Scientist: The surface our binder covers is mostly greasy: strands and a helix of the target form a nonpolar patch, with acidic and basic side chains scattered around it. The target is a YkgJ family cysteine cluster protein from Pseudomonadota, possibly one domain of it. The binder is a 67-residue minibinder.

Target sequence: MNFETSTRSCQPCTARCDGWVRINVFDQPVLPGKPCPHSAGPPTKHGGGGCKIYAERPLDPCVNFSCGWVREASHLPAWMKPNEAKVIVLPAWTTWRTFPVDLALPVGPMVPHKALKWLQQYSKEQFRPLIYTEQEVDRNGHFTGEQRVLGFGPPTFQQEMVELVRDRRLG

Starting binder sequence: MSERERRERRARRLRRAADELARRQDLRVLSRDVSPDAGFAVLQLPDGSLIFIGLVPGGELASLFRR

Structure prediction before any mutation:
């Protein structure tokens, strides 16, 4: 086993625990505006994540998570580190017709323009449809808890997105 | 508030979001369905690439595409 297959570290990133990856931890929802109660902030020079219960984290979604910028299968550029680019990329988050579909989640209200353009180009070059989200913000700048889902991909992928919406889940 | 009223509010939010996206990124709206039962828009970038937009509760996105 080679633990140096990734030379990247997400530290001091706490973006998942801060709610930008919508998860449940011990049946408690973690989402924009409702960060995980166990988040302790940035790690110290002695290591560890920003988690008050680090040794007791559930396997899912905490222990088993790694962002795409860290994983060896990712070809994300150095500037796409989540804390810097304000986007979390989860490669091959799902599949469509045997093609990997990447998910991009903003750290903030939307994926920044530079990152989005890079991801859209990467999606076209690699034939990997892209799903990404935007968070709804009220007039006071607070997250409402609602989000928009966006899909970037060929026409047949867009037809699938339309059918999923019509069959499933917007209302 | 009734379920119908909640769905209609979501449809109005989607229409606004799609219009704002189109302005922000200079997109052309190719199709739109903002009925209370299903809400989406498909927009086009200047190079012909397509963007879908819809409203989905956070956790349900994972269930729609899980494999």
């Amino acid at each position: 086993m080679n633990f140096e297959t990734s030379t990247r570290s997400c530290q001091p990133c706490t973006a998942r625990c801060d709610g930008w990856v919508r998860i449940n931890v011990f049946d408690q929802p973690v989402l924009p505006g409702k960060p995980c109660p166990h988040s302790a902030g940035p790690p110290t020079k002695h290591g560890g994540g920003g988690c008050k219960i680090y040794a007791e984290r559930p396997l899912d979604p905490c222990v088993n998570f790694s962002c795409g910028w860290v994983r060896e299968a990712s070809h994300l550029p150095a500037w796409m580190k989540p804390n810097e680019a304000k986007v979390i990329v989860l490669p091959a988050w799902t599949t469509w017709r045997t093609f990997p579909v990447d998910l991009a989640l903003p750290v903030g209200p939307m994926v920044p323009h530079k990152a989005l353009k890079w991801l859209q180009q990467y999606s076209k070059e690699q034939f990997r449809p892209l799903i990404y989200t935007e968070q709804e913000v009220d007039r006071n700048g607070h997250f409402t808890g609602e989000q928009r889902v966006l899909g970037f991909g060929p026409p047949t992928f867009q037809q699938e997105m339309v059918e999923l919406v019509r069959d499933r889940r917007l209302g | 508030m009734s379920e119908r009223e909640r769905r209609e509010r979501r449809a109005r939010r989607l229409r606004r979001a799609a219009d704002e996206l189109a302005r922000r990124q200079d997109l052309r709206v190719l199709s739109r369905d903002v009925s209370p039962d299903a809400g989406f828009a498909v927009l086009q970038l200047p190079d012909g690439s397509l963007i879908f937009i819809g409203l989905v509760p956070g956790g349900e996105l994972a269930s729609l595409f899980r494999r």

How does the starting design sit there?

Colleague: In the model, binder helix 1 lies near the target's Glu134, Glu136, Glu146 and Arg148. Binder strand 3 pairs its backbone with the target's Val149 and Gly151, and helix 2 puts Leu61 and Phe65 into the greasy patch. Every structure and every binding outcome here is a computer estimate from predicted interfaces; none has been measured.

Scientist: The first trial makes three replacements: Val42→Met on strand 2, and Glu60→Val and Phe65→Tyr on helix 2. What do the old residues do?

Colleague: Val42 lightly touches the target's Val162, and Glu60 sits near its Arg169. Phe65 is buried against Thr94, Ile131, Met161 and Leu164. Predicted binding is sharply reduced, and the template stays. The model gives no reliable bound arrangement, so there are no new contacts to read. Tyrosine's polar hydroxyl may suit that greasy pocket poorly, but the three replacements can't be separated.

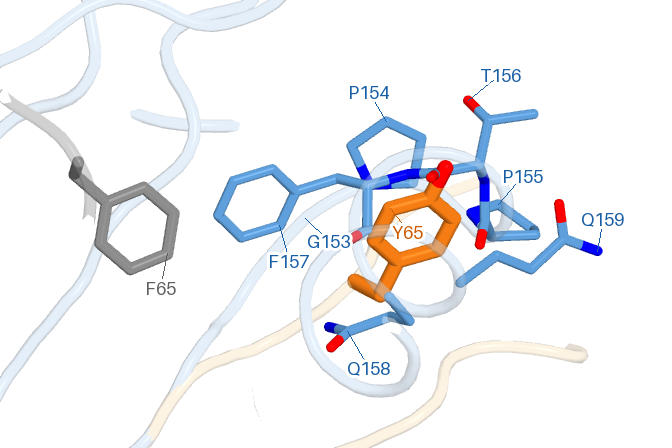
Phe65→Tyr laid onto the earlier design's pose, with the old side chain gray, the new one orange and target residues including Pro155, Phe157 and Gln158 blue. Only one of the repeated predictions is pictured each time, with dashes for its possible hydrogen bonds; only those that persist from model to model count as bonds in the text.

Scientist: Next come Gly58→Ala, in the loop before helix 2, and Ser63→Arg on helix 2.

Colleague: Gly58 lies close to the target's Arg22 and Gln147, while Ser63 has no steady contact. Predicted binding is unchanged, so the template stays. Ala58 remains near Arg22 and comes close to Gly145 and Glu146. Arg63 only grazes the target's Arg168, and two positive charges probably have little to offer each other.

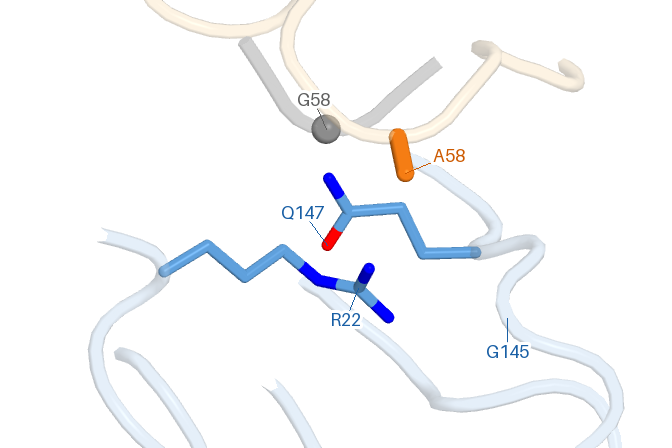
Gly58→Ala beside the target's Arg22, Gly145 and Gln147.

Scientist: This trial has four replacements: Arg10→Tyr and Arg24→Val on helix 1, Phe40→Tyr on strand 2 and Val56→His on strand 3.

Colleague: Arg10 sits near the target's Gly171. Arg24 forms a salt bridge with Glu134 and rests on Met110. Phe40 lies against Val162 and Arg166, and Val56 against Val149. The set is predicted to bind far worse, so it is dropped. Again no dependable pose emerges. Valine can't replace Arg24's positive charge opposite Glu134, which may contribute, but nothing isolates it.

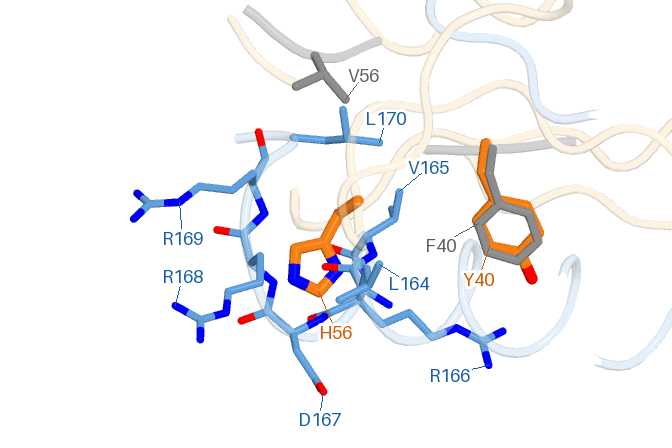
Val56→His and Phe40→Tyr laid onto the earlier design's pose, near the target's Val165, Arg166 and Leu170.

Scientist: And Ala38→Leu and Asp47→Asn, both in loops, with Leu45→Ile on strand 2?

Colleague: Ala38 is near the target's Val165, Leu45 lies on Phe152, and Asp47 has a salt bridge with Lys124. The calculation strongly disfavors this trio, and the template holds. With no trustworthy pose, the cause stays open; the bulkier Leu38 may crowd its surroundings.

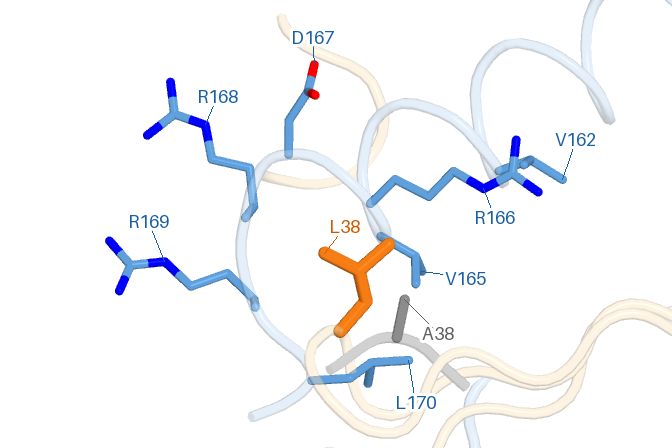
Ala38→Leu laid onto the earlier design's pose, near the target's Val162, Val165 and Arg166.

Scientist: Now two replacements on strand 3, Ile51→Val and Ile53→Arg.

Colleague: Ile51 packs against the target's Leu150, and Ile53 against Arg148 and Leu150. Predicted binding is weaker, so neither is kept. Val51 still meets Leu150. Arg53 gains a salt bridge with Glu134 but also sits near Arg148, and that like charge may offset the gain. Helix 1 loses packing too: Ala17 on Arg148, Leu21 on Leu150 and Arg24 on Met110.

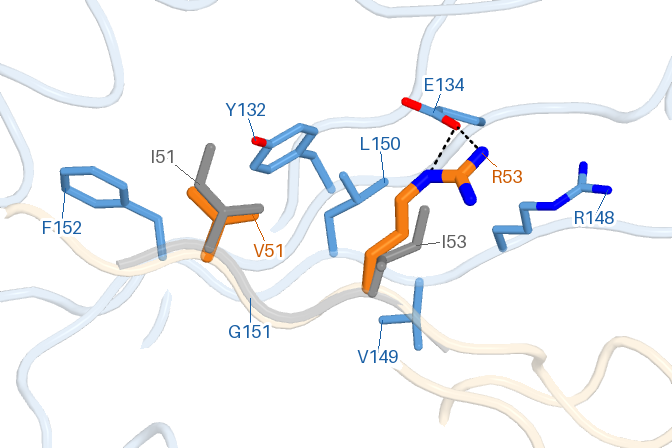
Ile51→Val and Ile53→Arg near the target's Glu134, Arg148 and Leu150.

Scientist: The next trial combines Arg13→Leu on helix 1, Val42→Leu on strand 2, Val56→Met on strand 3 and Gly58→Ala in the loop.

Colleague: Arg13 makes salt bridges with the target's Glu136 and Glu146. Val42 grazes Val162, Val56 packs on Val149, and Gly58 is near Arg22 and Gln147. Predicted binding is improved, and all four enter the template. Leu13 merely touches Glu146, but the binder's Arg10 now pairs with that glutamate, and its Glu20 with Arg148. Leu42 packs on Gln158, Met56 on Val149 and Leu170, and Ala58 on Gly145. The larger nonpolar side chains probably help by covering more surface, though no single replacement can take the credit.

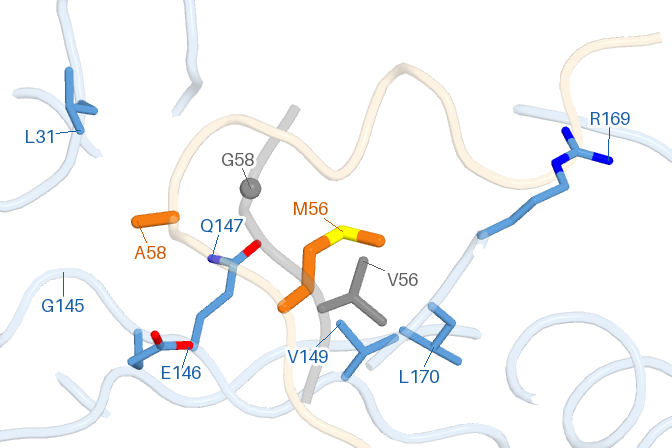
Val56→Met and Gly58→Ala near the target's Gly145, Gln147, Val149 and Leu170.

Scientist: On that template, what about Asp47→Asn in its loop and Phe52→Tyr on strand 3?

Colleague: Asp47 pairs with the target's Lys124. Phe52 packs on Gly151, Met161, Val162, Val165 and Leu170. There is no real change in predicted binding, and the template stays as it was. Asn47 stays near Lys124 without the salt bridge. Tyr52 keeps every packing partner except Leu170, presumably because it retains the aromatic ring.

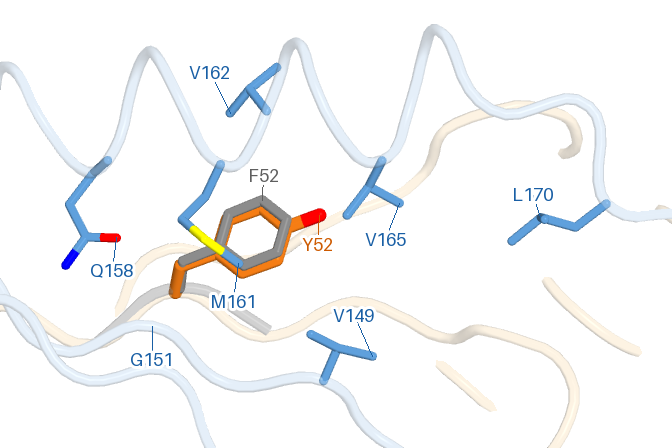
Phe52→Tyr among the target's Gly151, Met161, Val162 and Val165.

Scientist: Then Arg10→Asn and Arg16→Met on helix 1, Leu50→Gln on strand 3 and Phe65→Glu on helix 2.

Colleague: Arg10 holds the salt bridge with the target's Glu146, and Arg16 has no steady contact. Leu50 packs on Pro155 and Gln158, while Phe65 fills the pocket by Thr94, Ile131 and Leu164. This set is predicted to weaken binding, and it goes no further. The whole pose shifts. Asn10 only nears Glu146, Met16 finds nothing, and Gln50 keeps Pro155 but not its packing on Gln158. Glu65 is left close to Trp93; a charged side chain is likely a poor match for that greasy pocket.

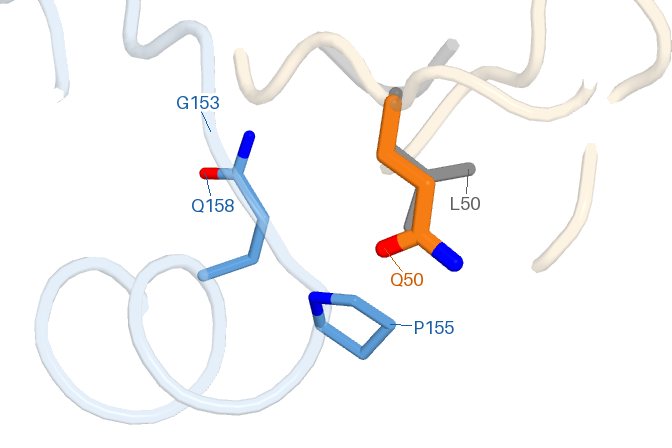
Leu50→Gln beside the target's Pro155 and Gln158.

Scientist: Two lysines next: Glu20→Lys on helix 1 and Leu42→Lys on strand 2.

Colleague: Glu20 forms a salt bridge with the target's Arg148, though it also sits near Glu134. Leu42 packs on Gln158. Predicted binding drops heavily, so the template is kept. Lys20 has no steady contact, and Lys42 only comes near Gln159. The binder's Arg10 also loses Glu146. Swapping a negative charge for a positive one near Arg148 is a likely part of the problem.

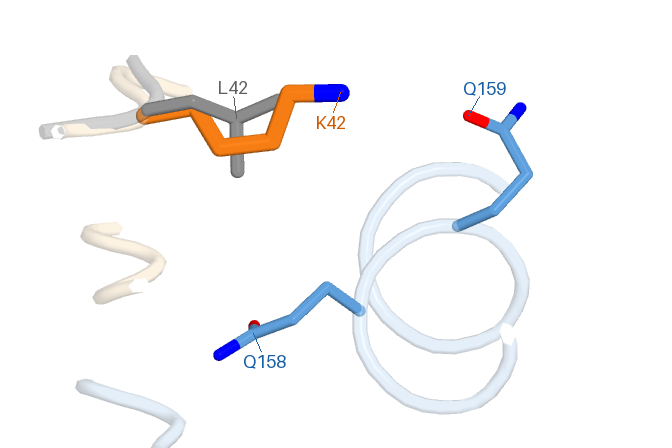
Leu42→Lys near the target's Gln158 and Gln159.

Scientist: Phe40→Tyr returns, now with Leu64→Val on helix 2.

Colleague: Phe40 packs on the target's Val162 and Val165, and Leu64 on Leu164 and Leu170. The calculation favors the pair, and both join the template. Tyr40 keeps both valines and adds a hydrogen bond to Arg166, a plausible benefit of its hydroxyl. Val64 packs on Leu164 and Arg169, and its backbone hydrogen-bonds to Arg169. The two effects remain unseparated.

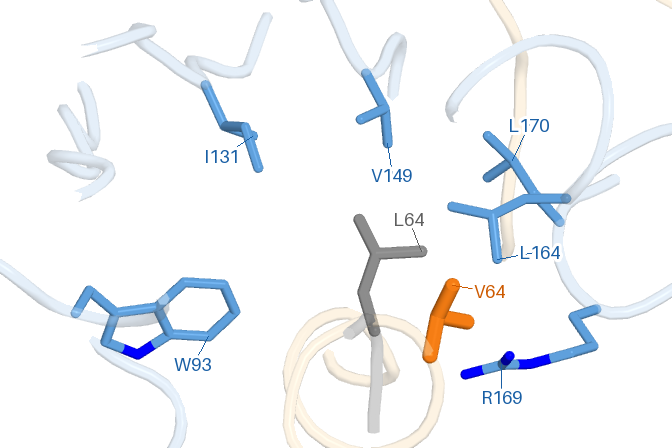
Leu64→Val near the target's Leu164, Arg169 and Leu170.

Scientist: What happens with Ala17→Tyr on helix 1 and Arg66→Phe in the loop after helix 2?

Colleague: Ala17 packs on the target's Arg148. Arg66 lies on Trp93 and hydrogen-bonds to its backbone. Together the replacements are predicted to bind worse, and they are set aside. Tyr17 gains a hydrogen bond to Glu136, but Phe66 loses its hold on Trp93. The binder's Glu20 also gives up its salt bridge with Arg148, and the tyrosine's new contacts may not repay that.

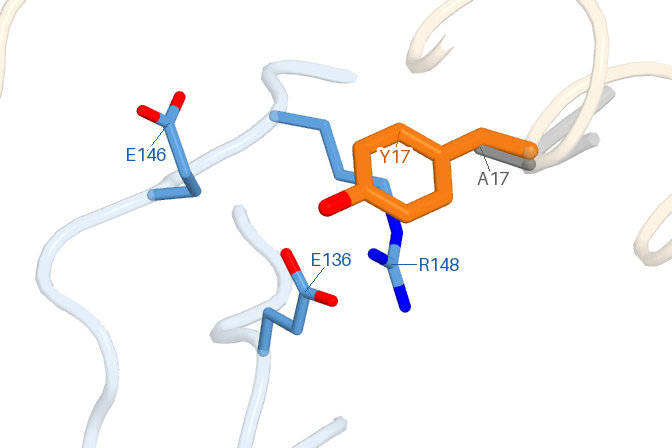
Ala17→Tyr near the target's Glu136, Glu146 and Arg148.

Scientist: Now Ile51→Arg and Leu55→Val on strand 3, with Ala62→Glu on helix 2.

Colleague: Ile51 lightly touches several target residues, including Leu150 and Phe152. Leu55 packs on Arg148, and Ala62 is near Trp93. Predicted binding is stronger, and these three become part of the template. Arg51 now packs on Phe152 and Glu62 on Trp93, perhaps because longer side chains reach further. Val55 makes only light contact. On helix 1, Arg9 pairs with Glu146 and Arg16 with Glu136, while Arg10 lets go of Glu146.

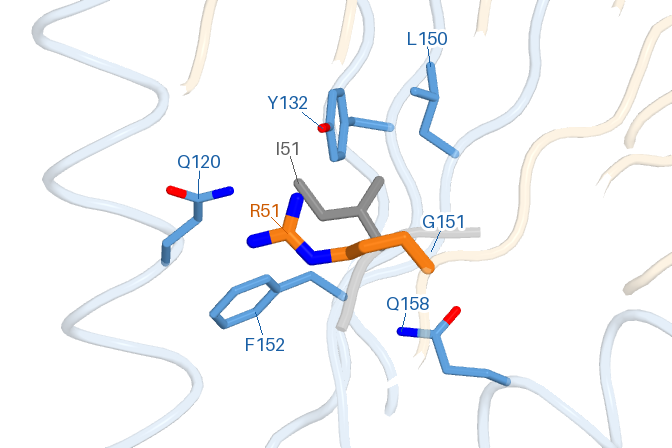
Ile51→Arg near the target's Leu150, Phe152 and Gln158.

Scientist: Next, Tyr40→Trp on strand 2, Val55→Gly on strand 3 and Ala58→Ser in the loop.

Colleague: Tyr40 packs on the target's Val162 and Val165 and hydrogen-bonds to Arg166. Val55 lies near Glu146, Gln147 and Leu170, and Ala58 pairs backbones with Gly145. The prediction is much worse, and the template is unchanged. No pose is clear enough to interpret. Tryptophan is larger than tyrosine and may not fit, but that is only one candidate.

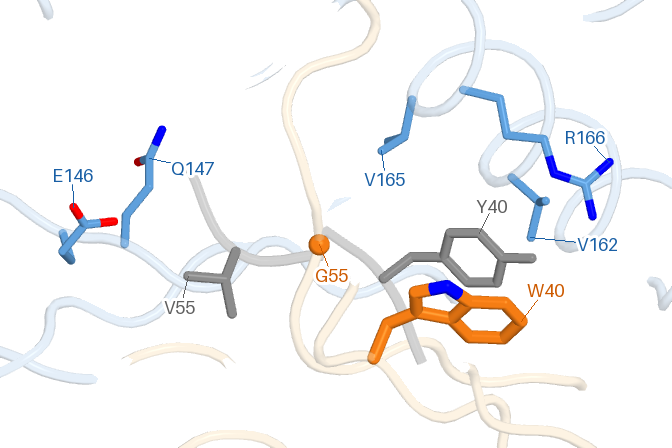
Tyr40→Trp and Val55→Gly laid onto the earlier design's pose, near the target's Gln147, Val162 and Arg166.

Scientist: Four more: Gly48→Asp and Arg51→Ile on strand 3, Leu61→Phe and Val64→Leu on helix 2.

Colleague: Gly48 is near the target's Pro155, and Arg51 packs on Phe152. Leu61 sits among Trp93, Leu103, Thr133 and Val149, while Val64 touches Leu164, Val165 and Arg168. Predicted binding is reduced, so the template stands. Asp48 has no steady contact, and Ile51 moves to Leu150. Phe61 keeps all four partners, but Leu64 keeps only Arg168. The binder's Gln25 also loses hydrogen bonds to Gln120 and Tyr132. Less nonpolar contact around position 64 may matter.

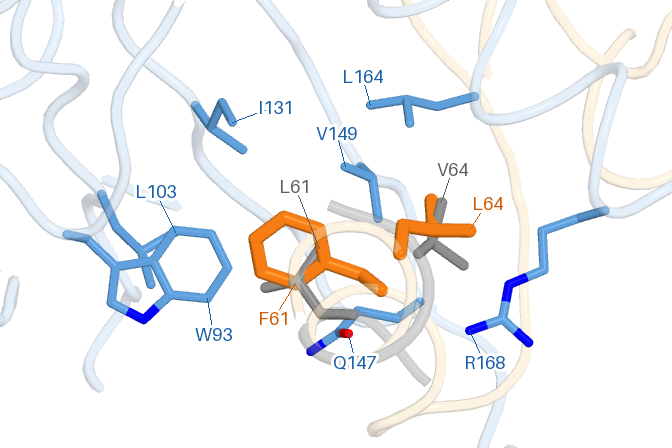
Leu61→Phe and Val64→Leu near the target's Trp93, Leu103, Val149 and Leu164.

Scientist: Leu61→Phe and Val64→Leu appear again, this time with Ile53→Leu on strand 3 and Ser63→Arg on helix 2.

Colleague: Leu61 and Val64 have the contacts just described. Ile53 is near the target's Val149 and Leu150, and Ser63 near Arg168. The combination is predicted to bind far worse and is not adopted. There is no reliable pose. Phenylalanine's extra bulk at 61 could strain the pocket, but the contacts can't confirm it.

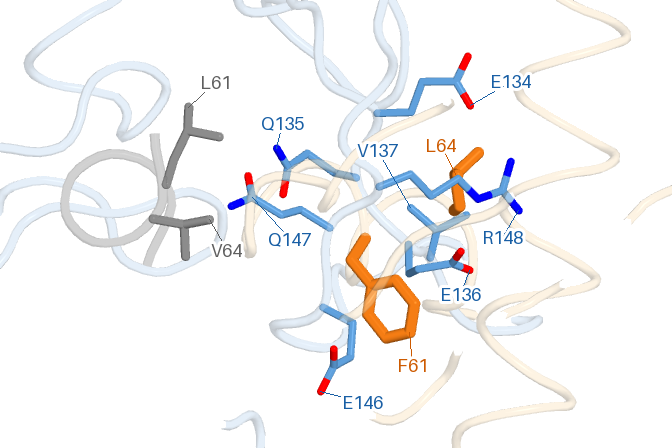
Leu61→Phe and Val64→Leu laid onto the earlier design's pose, with target residues including Glu134, Glu146 and Arg148.

Scientist: How about Ala58→Lys in the loop and Ser63→Asn on helix 2?

Colleague: Ala58 has its backbone hydrogen bond with the target's Gly145, and Ser63 is near Arg168. Predicted binding holds level, and the template stays. Lys58 keeps the backbone bond and packs on Pro32 and Gly145; Asn63 is still just near Arg168. Elsewhere, Leu61 loses Thr133 and Arg10 comes close to the target's Arg169, a like charge that may cancel some of the gain.

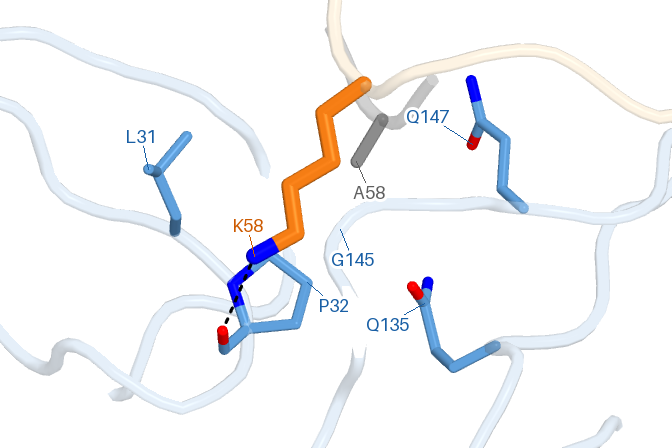
Ala58→Lys near the target's Pro32 and Gly145.

Scientist: And Arg9→Gln on helix 1, Glu60→Gln on helix 2 and Arg66→Glu in the final loop?

Colleague: Arg9 pairs with the target's Glu146, and Glu60 with Arg168. Arg66 packs on Trp93 and hydrogen-bonds to its backbone. The calculation sees essentially no difference, so the template remains. Gln9 has no steady contact, Gln60 only nears Arg169, and Glu66 still packs on Trp93 without the hydrogen bond. The contacts alone would suggest a loss, so they don't explain this result.

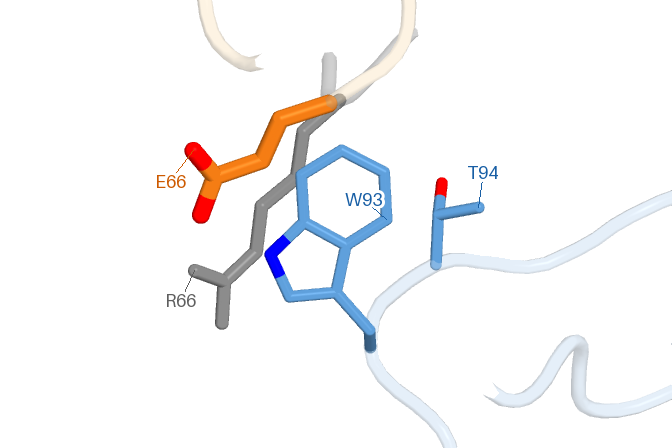
Arg66→Glu near the target's Trp93 and Thr94.

Scientist: Which design is best overall, then?

Colleague: The template completed by Ile51→Arg, Leu55→Val and Ala62→Glu. It also carries Arg13→Leu, Phe40→Tyr, Leu42 and Met56 in place of valines, Ala58 in place of glycine, and Leu64→Val. It is predicted to bind far better than the start.

Final binder sequence: MSERERRERRARLLRRAADELARRQDLRVLSRDVSPDAGYALLQLPDGSLRFIGVMPAGELESVFRR

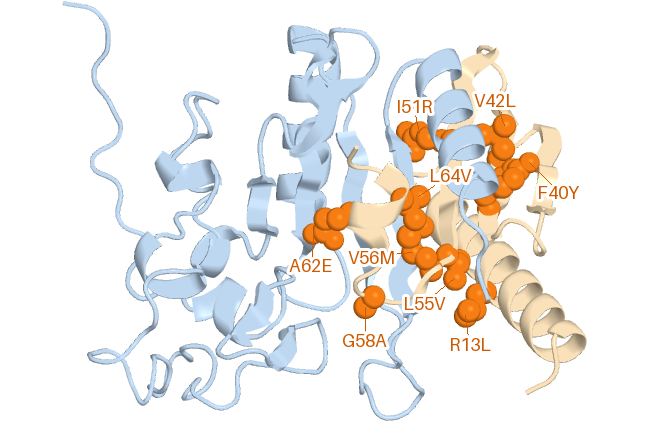
The whole final complex, with the target pale blue, the binder pale orange and the side chains that differ from the start as orange spheres.

Scientist: So what does this target want from a binder?

Colleague: The predictions favor a greasy core ringed by matched charges. At the core, Phe65 and Leu61 fill the patch around the target's Trp93, Leu103, Ile131, Val149 and Leu164. Keep 65 nonpolar and aromatic, since tyrosine and glutamate both appear only in weaker sets, and keep leucine at 61. Position 52 needs an aromatic ring, and phenylalanine or tyrosine will do. Position 40 suits tyrosine, beside Val162 and Arg166. Leucine at 42 and valine at 64 belong to improved sets, as does arginine at 51.

Around the core, put positive side chains opposite Glu134, Glu136 and Glu146, and keep Glu20 facing Arg148. Avoid lysine at 20 or 42, and be wary of arginine at 53, near Arg148. Not every charge pair matters: losing those of Arg9 and Glu60 together changes nothing in the prediction. Position 58 accepts alanine or lysine, though serine there came in a failed set. Most replacements were tried in groups, so treat these as leads to test singly.